The target is the DNA-binding domain-containing protein of a bacterial methylated-DNA-[protein]-cysteine S-methyltransferase, possibly just one domain of it: MPTVSPSIRQKIYALVSRIPEGTVATYGQIAERVGMGPRQVGRALAEMPKGVACPWHRVINARGEVSLRSGSKVAHLKQQRLLEREGVVFRNGRVDLEVYRWHPDV

The starting binder is a nanobody (VHH): QVQLVETGGGLVQPGGSLKLSCAASGSVSNIYQMGWYRQAPGKQRELVATMHRDDVKISEDSVKGRFTISRDNAKNTVYLQMNSLKPEDTAVYYCNARVIGRRSENYWGQGTQVTVSS

Predicted starting complex, target first:
């Protein structure tokens, strides 16, 4: 799997930081805009240094589900709770992307 | 387009109750979620409770069992019944409506003060 360069990693964090509170983006949306694959975006977010103030919790998979971060069930529950605190509603473990997905170009 | 009018705030003793109301008017057909946030002095605004059009509710952990969100669809109104009030519930309470659109817009009321004090 290709490594994520420091400059691409910073672009990922900068783009994710633009996602408004109470909305979400998919890994594919971020990946397309930075020229990488969705798994590379997920890895960059999972390996984010603690000092980076990036709303990683607003990035979810294409099915509208939160993903286990580094295989941790605790991080999965934390991500959903963070989104719920922003008013994002889960139904059967999924977010309705039709109403909550970020559309930065419109 | 959406205007939100909150009522029901006030001063109440610890252990007391209040019921907040928020009536929506204007372009209400695209509202998919209405709820309540609060902001205490020096703190960030936080979710209290919200209700999706499909009747799914979320409440902040600190208010579960004490606060109940409900709605009257005919009046485009949501309510927050607040029981067993504590001094830490003191805040300005804001109504919020989320509207389906190209940019997913939020509308906010002016806020109503709730003060819980002896």
């Amino acid at each position: 799997m290709p490594t994520v360069s420091p400059s691409i990693r910073q672009k990922i964090y900068a783009l994710v930081s633009r996602i408004p509170e109470g909305t979400v983006a998919t890994y594919g949306q971020i990946a397309e805009r930075v020229g990488m694959g969705p798994r590379q975006v997920g890895r960059a977010l999972a390996e984010m240094p603690k000092g980076v103030a990036c709303p990683w919790h607003r990035v979810i998979n294409a099915r509208g589900e939160v993903s286990l971060r580094s295989g941790s069930k605790v991080a999965h529950l934390k991500q959903q709770r963070l989104l719920e605190r922003e008013g994002v509603v889960f139904r059967n473990g999924r977010v309705d992307l039709e109403v909550y997905r970020w559309h930065p170009d419109v | 387009q959406v205007q939100l009018v909150e009522t029901g705030g006030g001063l109440v003793q610890p252990g007391g109750s209040l019921k907040l109301s928020c009536a929506a008017s204007g372009s209400v057909s695209n509202i998919y979620q209405m709820g309540w946030y609060r902001q205490a002095p020096g703190k960030q605004r936080e979710l209290v409770a919200t209700m999706h059009r499909d009747d799914v509710k979320i409440s902040e952990d600190s208010v579960k069992g004490r606060f109940t969100i409900s709605r009257d669809n005919a009046k485009n109104t949501v309510y927050l019944q607040m029981n067993s009030l504590k001094p830490e519930d003191t805040a300005v309470y804001y109504c919020n409506a989320r509207v389906i659109g190209r940019r997913s817009e939020n509308y906010w009321g002016q806020g109503t003060q709730v003060t819980v004090s002896s």

Residues are numbered sequentially along each chain, with no antibody numbering scheme. The site spans helices and loops of the target, including the stretch from Glu84 to Arg91 and a patch at Val99 and Tyr100. All structures and outcomes here are computed, and none has been measured in a lab. Each mutant is built on and compared with the reference, the best design so far, which at first is the starting binder.

## Mutant 1: positions 52 and 104

Problem: Binder His52, in CDR2, packs against target Val89, and binder Ser104, in CDR3, hydrogen-bonds to the backbone of target Val99. What is the likely effect of threonine in place of His52 together with asparagine in place of Ser104?

Solution: Likely a gain in binding, and this mutant becomes the reference. Thr52 hydrogen-bonds to target Arg91, and Asn104 to the backbone of target Glu98. Binder Tyr32 also reaches Arg91 and binder Arg102 meets target Val106, while binder Arg98 loses a backbone bond to target Glu86. The new polar contacts may explain the gain, but neither mutation can be credited alone.

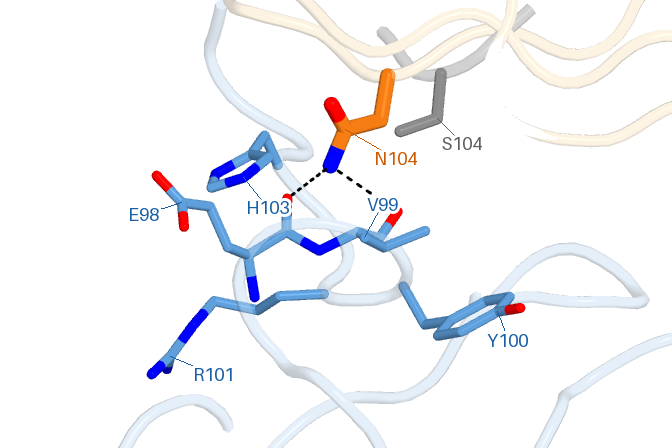
Asparagine (new, orange) in place of binder Ser104 (old, gray), with target residues in blue, including Glu98, Val99 and Arg101. Here and below, any dashes link polar atoms that lie close in one sampled model; the text goes by what most predictions agree on, which may be fewer bonds.

## Mutant 2: position 32

Problem: Binder Tyr32, in CDR1, hydrogen-bonds to target Arg91 and rests on target Val99. With phenylalanine in its place, does predicted binding match, exceed or fall short of the reference?

Solution: It roughly matches, so the reference stands. Phe32 has no hydroxyl for Arg91 but lies against target Val99 and Tyr100. Small contacts shift elsewhere, including a restored bond from binder Arg98 to target Glu86. The hydroxyl appears dispensable.

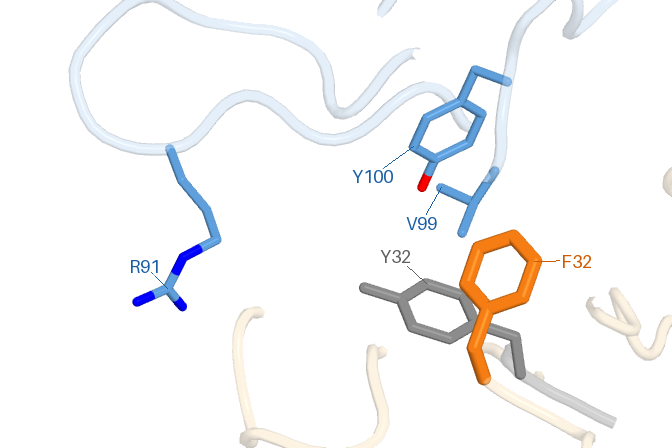
Phenylalanine in place of binder Tyr32, with target Arg91, Val99 and Tyr100.

## Mutant 3: position 102

Problem: Binder Arg102, in CDR3, leans on target Val106. Is predicted binding up, down or flat with leucine in its place?

Solution: Flat, and Arg102 stays. Leucine touches the same valine, which suggests that this contact has no need of a positive charge.

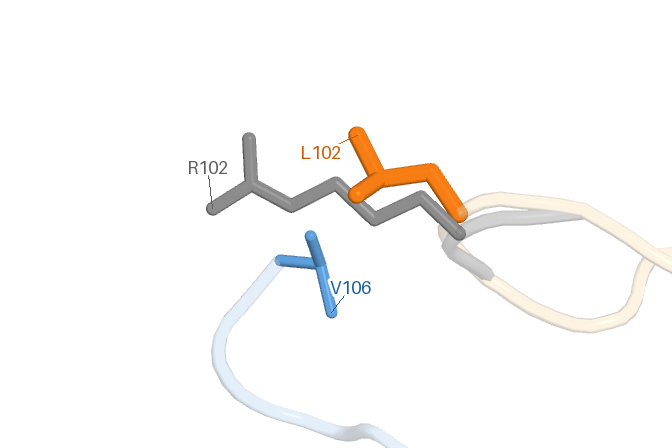
Leucine in place of binder Arg102, beside target Val106.

## Mutant 4: position 54

Problem: Binder Asp54, in CDR2, forms a salt bridge with target Arg91. Does glutamine in place of Asp54 affect modelled binding?

Solution: It seems to: predicted binding weakens sharply, and Asp54 stays. The mutant cannot be placed reliably on the target, so its contacts are unknown. Glutamine is longer and uncharged, and losing the charge pairing with Arg91 is a plausible cause.

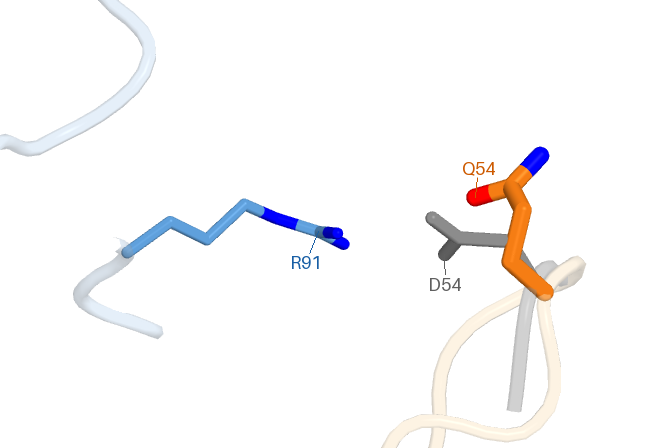
Glutamine in place of binder Asp54, overlaid on the reference pose beside target Arg91.

## Mutant 5: position 102

Problem: Binder Arg102 contacts target Val106. Does methionine in its place reduce predicted affinity?

Solution: No, predicted affinity holds steady, and the reference is unchanged. Met102 only grazes target His103, so even the contact with Val106 seems to contribute little.

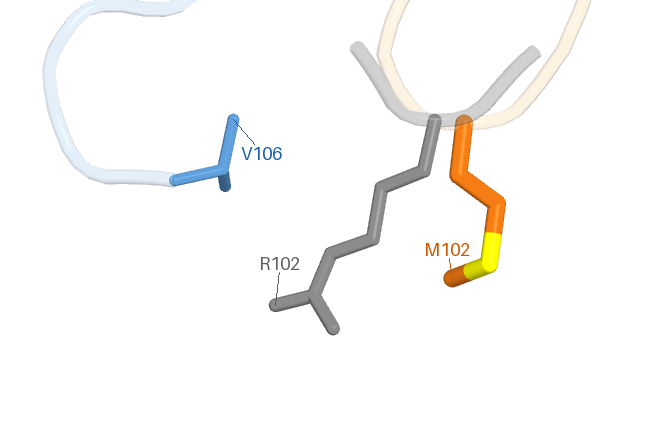
Methionine in place of binder Arg102, with target Val106.

## Mutant 6: positions 52 and 102

Problem: Binder Thr52 hydrogen-bonds to target Arg91, and binder Arg102 sits against target Val106. What is the likely effect of glycine in place of Thr52 together with tryptophan in place of Arg102?

Solution: Likely a large loss in binding, and neither mutation is kept. No dependable bound structure emerges. Glycine removes the hydroxyl that meets Arg91 and may loosen CDR2, while tryptophan could be too bulky. The tolerance seen at 102 makes glycine the likelier suspect, but this mutant cannot separate them.

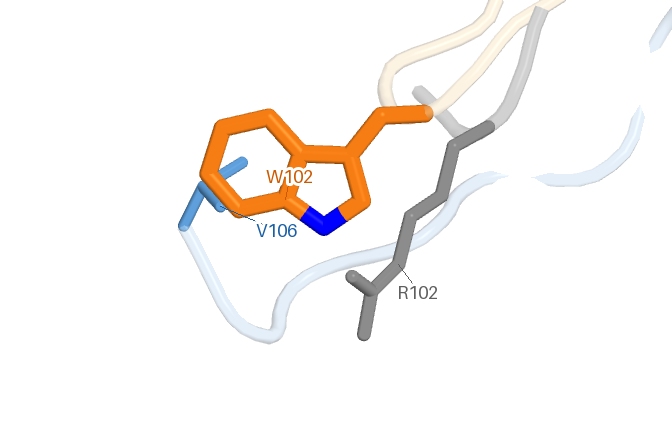
Tryptophan in place of binder Arg102, with target Val106.

## Mutant 7: position 106

Problem: Binder Asn106, in CDR3, makes no lasting contact with the target. With glutamine in its place, does predicted binding match, exceed or fall short of the reference?

Solution: It exceeds it, and this mutant becomes the reference. Gln106 hydrogen-bonds to the backbone of target Glu21, probably because an extra methylene brings the amide within reach. Nearby, binder Arg98 settles against target Gly22 and regains its bond to the backbone of target Glu86, and binder Asn104 bonds to the backbone of target Arg101.

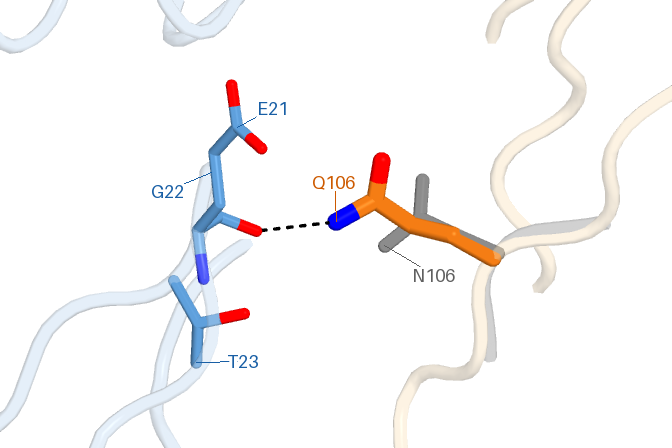
Glutamine in place of binder Asn106, with target Glu21, Gly22 and Thr23.

## Mutant 8: position 102

Problem: In the new reference, binder Arg102 still touches target Val106. Is predicted binding up, down or flat with valine in place of Arg102?

Solution: Flat, so Arg102 remains. Val102 keeps the contact, although binder Val56 slips away from target Arg91. With leucine, methionine and valine all tolerated, this position seems to ask little of its side chain.

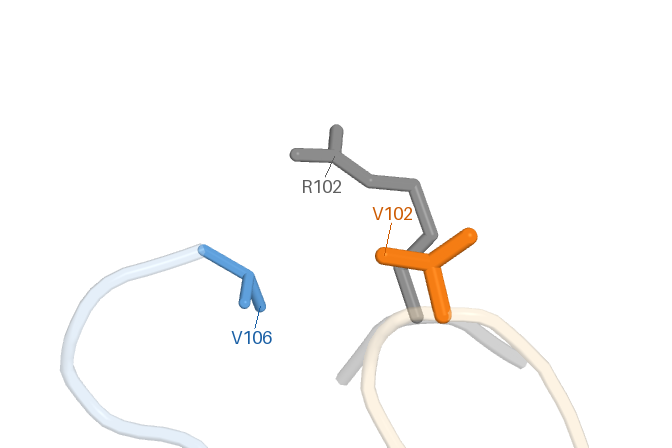
Valine in place of binder Arg102, next to target Val106.

## Mutant 9: position 50

Problem: Binder Thr50, in CDR2, just brushes target Gly87. Does serine in place of Thr50 affect modelled binding?

Solution: It doesn't appear to, and Thr50 stays. Ser50 has no consistent partner, and binder Val56 and Arg102 lose touch with target Arg91 and Val106, respectively. These contacts, like threonine's methyl group, are probably marginal.

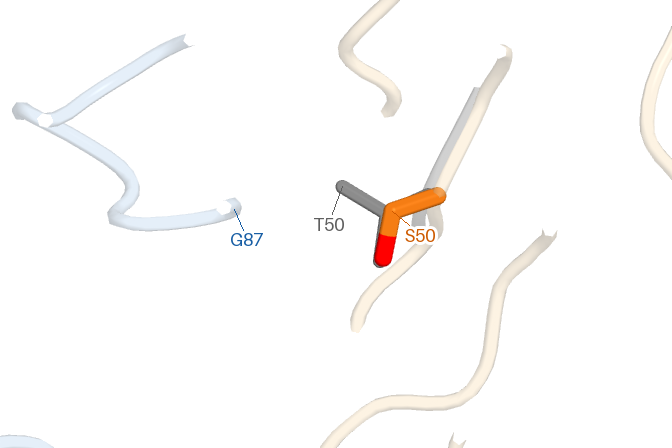
Serine in place of binder Thr50, with target Gly87.

## Mutant 10: positions 32 and 33

Problem: Binder Tyr32 contacts target Arg91 and Val99. Its CDR1 neighbor Gln33 hydrogen-bonds to target Tyr100 and the backbone of target Gly87. Does phenylalanine in place of Tyr32, together with valine in place of Gln33, reduce predicted affinity?

Solution: Yes, predicted affinity falls steeply, and both mutations are dropped. Phe32 still rests on Val99, but Val33 scarcely reaches Val99 and Tyr100. New packing by binder Ile100 and Asn104 does not compensate. Since Phe32 alone was neutral in an earlier reference, the likely cause is valine, whose short, nonpolar side chain cannot bridge Gly87 and Tyr100.

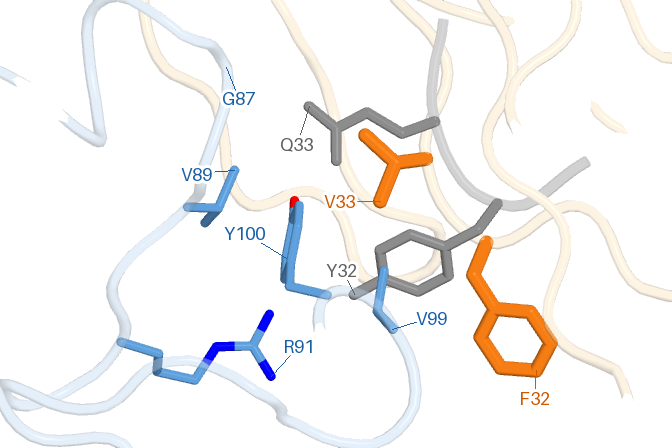
Phenylalanine in place of binder Tyr32 and valine in place of Gln33, with target Gly87, Arg91, Val99 and Tyr100.

## Mutant 11: position 104

Problem: Binder Asn104 hydrogen-bonds to the backbone of target Glu98, Val99 and Arg101, and packs against Val99. What is the likely effect of glycine in its place?

Solution: Likely a loss in binding, so Asn104 stays. Gly104 makes only glancing contact with target Thr23 and Arg101. An amide can both donate and accept hydrogen bonds, which presumably suits this exposed backbone. Glycine offers no such group and may make CDR3 more flexible.

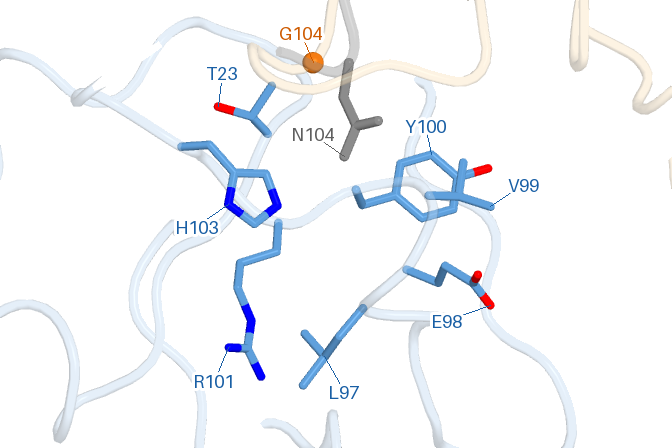
Glycine in place of binder Asn104, with target Thr23, Glu98, Val99 and Arg101.

## Mutant 12: positions 98 and 103

Problem: In CDR3, binder Arg98 hydrogen-bonds to the backbone of target Gly22 and Glu86 and lies against Gly22 and Tyr100. Binder Arg103 packs against target Val106 and bonds to its backbone. With aspartate in place of Arg98 and isoleucine in place of Arg103, does predicted binding match, exceed or fall short of the reference?

Solution: It falls far short, and both arginines stay. The modelled complex is too uncertain to yield contacts. Aspartate puts a negative charge where backbone carbonyls probably favor a hydrogen-bond donor, and isoleucine's side chain cannot hydrogen-bond. Either mutation, or both, could be responsible.

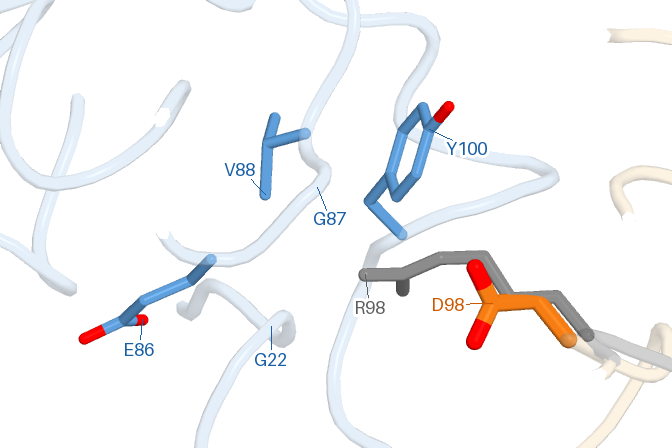
Aspartate in place of binder Arg98, overlaid on the reference pose with target Gly22, Glu86 and Tyr100.

## Mutant 13: position 32

Problem: Binder Tyr32 still bonds to target Arg91 and touches target Val99. Now that the binder carries Gln106, is predicted binding up, down or flat with phenylalanine in place of Tyr32?

Solution: Flat, and the reference stands. Phe32 keeps the Val99 contact and gives up the hydrogen bond at no evident cost. This strengthens the case against Val33 in mutant 10.

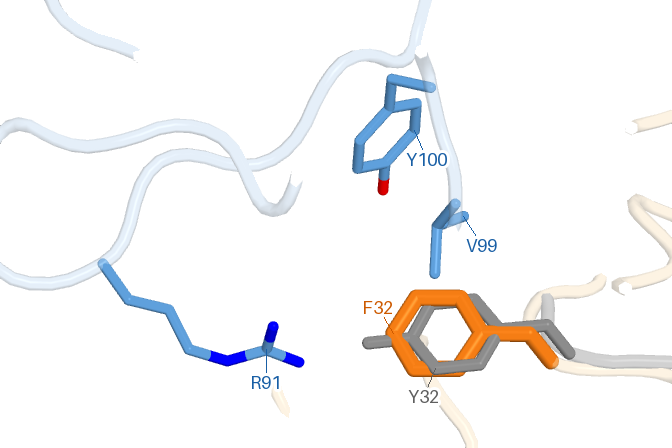
Phenylalanine in place of binder Tyr32, near target Arg91, Val99 and Tyr100.

## Mutant 14: position 52

Problem: Binder Thr52 hydrogen-bonds to target Arg91. Does glutamate in place of Thr52 affect modelled binding?

Solution: It seems to: predicted binding weakens greatly, and Thr52 stays. Glu52 does form a salt bridge with Arg91, but binder Asp54 loses its own, binder Tyr32 loses its bond to that arginine, and binder Leu47 leaves target Arg85. The added acid probably competes with Asp54 and shifts the binder, so the new salt bridge costs more than it brings.

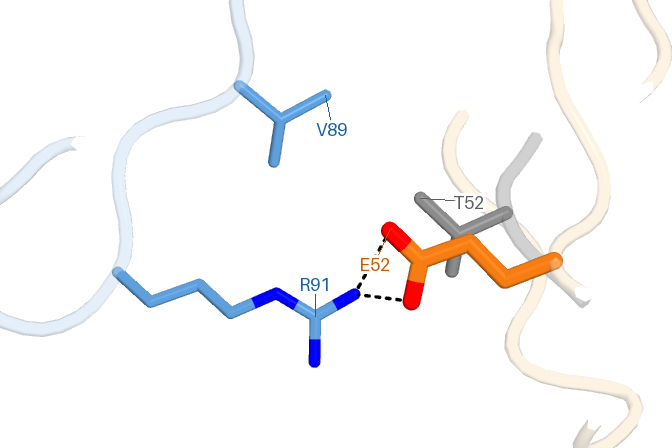
Glutamate in place of binder Thr52, with target Val89 and Arg91.

## Mutant 15: position 58

Problem: Binder Ile58, in CDR2, packs against target Val89. Does valine in its place reduce predicted affinity?

Solution: No, predicted affinity stays about level, and Ile58 is kept. Val58 covers the same target residue, so a slightly smaller branched, hydrophobic side chain seems sufficient.

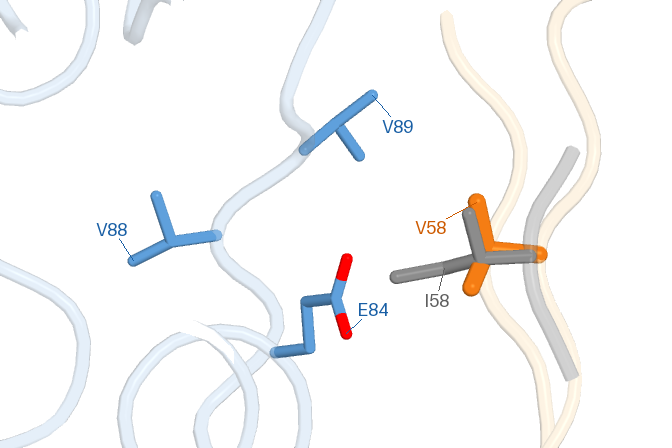
Valine in place of binder Ile58, with target Glu84, Val88 and Val89.

## Mutant 16: position 104

Problem: Binder Asn104 bonds to the backbone of target Glu98, Val99 and Arg101. What is the likely effect of arginine in its place?

Solution: Likely a loss in binding, and Asn104 remains. Arg104 keeps a backbone bond to Glu98, adds a salt bridge with it, hydrogen-bonds to target His103 and packs along this stretch. However, the backbone bonds to Val99 and Arg101 disappear, and binder Arg98 loses its packing against target Gly22 and its bond to target Glu86. The long side chain may push CDR3 out of position.

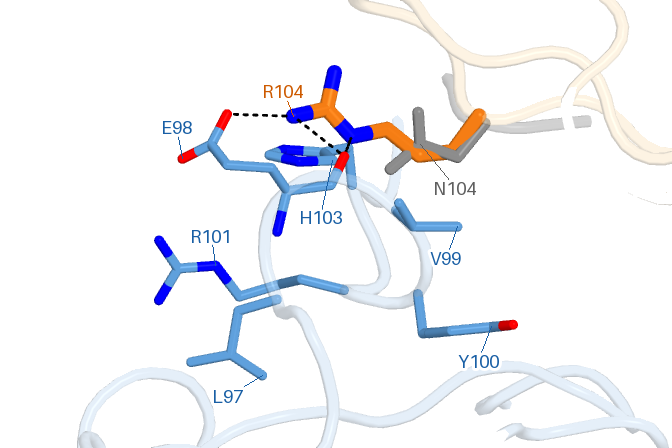
Arginine in place of binder Asn104, with target Glu98, Val99, Arg101 and His103.

## Mutant 17: position 32

Problem: Binder Tyr32 hydrogen-bonds to target Arg91 and rests on target Val99. With valine in its place, does predicted binding match, exceed or fall short of the reference?

Solution: It exceeds it, and this mutant becomes the reference. Val32 keeps the Val99 contact and loses the bond to Arg91. So does phenylalanine, which brings no gain, so the contacts do not explain the difference. A compact side chain may simply fit better than a ring.

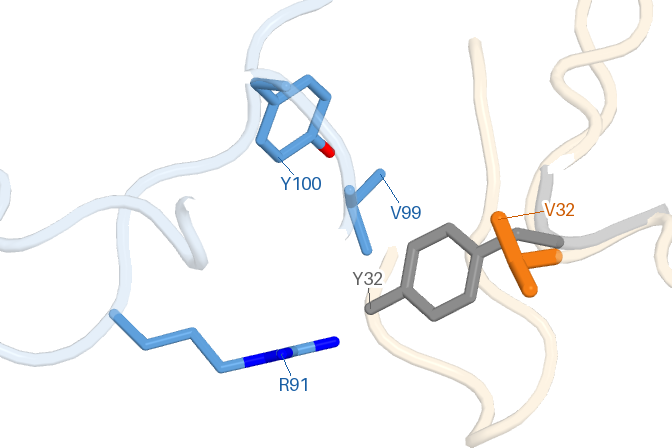
Valine in place of binder Tyr32, with target Arg91, Val99 and Tyr100.

## The resulting design

Mutant 17 is the best design overall, with a confidently modelled interface and far better predicted binding than the start. It carries valine in place of Tyr32, threonine in place of His52, asparagine in place of Ser104 and glutamine in place of Asn106.

Its sequence is: QVQLVETGGGLVQPGGSLKLSCAASGSVSNIVQMGWYRQAPGKQRELVATMTRDDVKISEDSVKGRFTISRDNAKNTVYLQMNSLKPEDTAVYYCNARVIGRRNEQYWGQGTQVTVSS

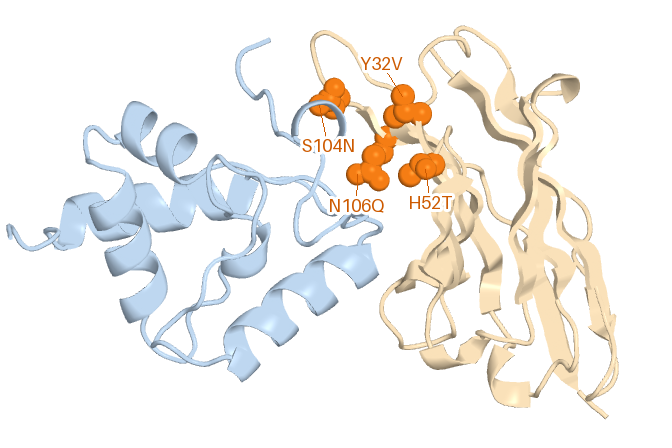
The whole final complex, with the target in pale blue, the binder in pale orange and the side chains that differ from the start as orange spheres.

## What this target wants

The predictions favor polar side chains that reach the target's exposed backbone. Binder Gln33 links target Gly87 and Tyr100, binder Asn104 holds target Glu98, Val99 and Arg101, and binder Gln106 reaches target Glu21. Binder Arg98 and Arg103 also bond to backbone and look worth keeping, though they were only changed together. At target Arg91, the favored arrangement is an acid at binder position 54 with a small, neutral threonine at 52.

Compact hydrophobic residues suit the target's valines: valine at binder position 32 against Val99, and isoleucine or valine at 58 against Val89. Binder positions 50 and 102 tolerate the single mutations tried. In the final model, binder framework residues Tyr37 and Leu47 meet target Glu86 and Arg85, and binder Arg45 and Glu60 form salt bridges with target Glu21 and Arg85, respectively, but none was varied.

The predictions disfavor trading the binder's Asp54 for glutamine, adding a competing acid at 52, putting a short nonpolar residue at 33, and using glycine or arginine at 104. At both 52 and 104, a new salt bridge that displaces existing contacts leaves predicted binding weaker.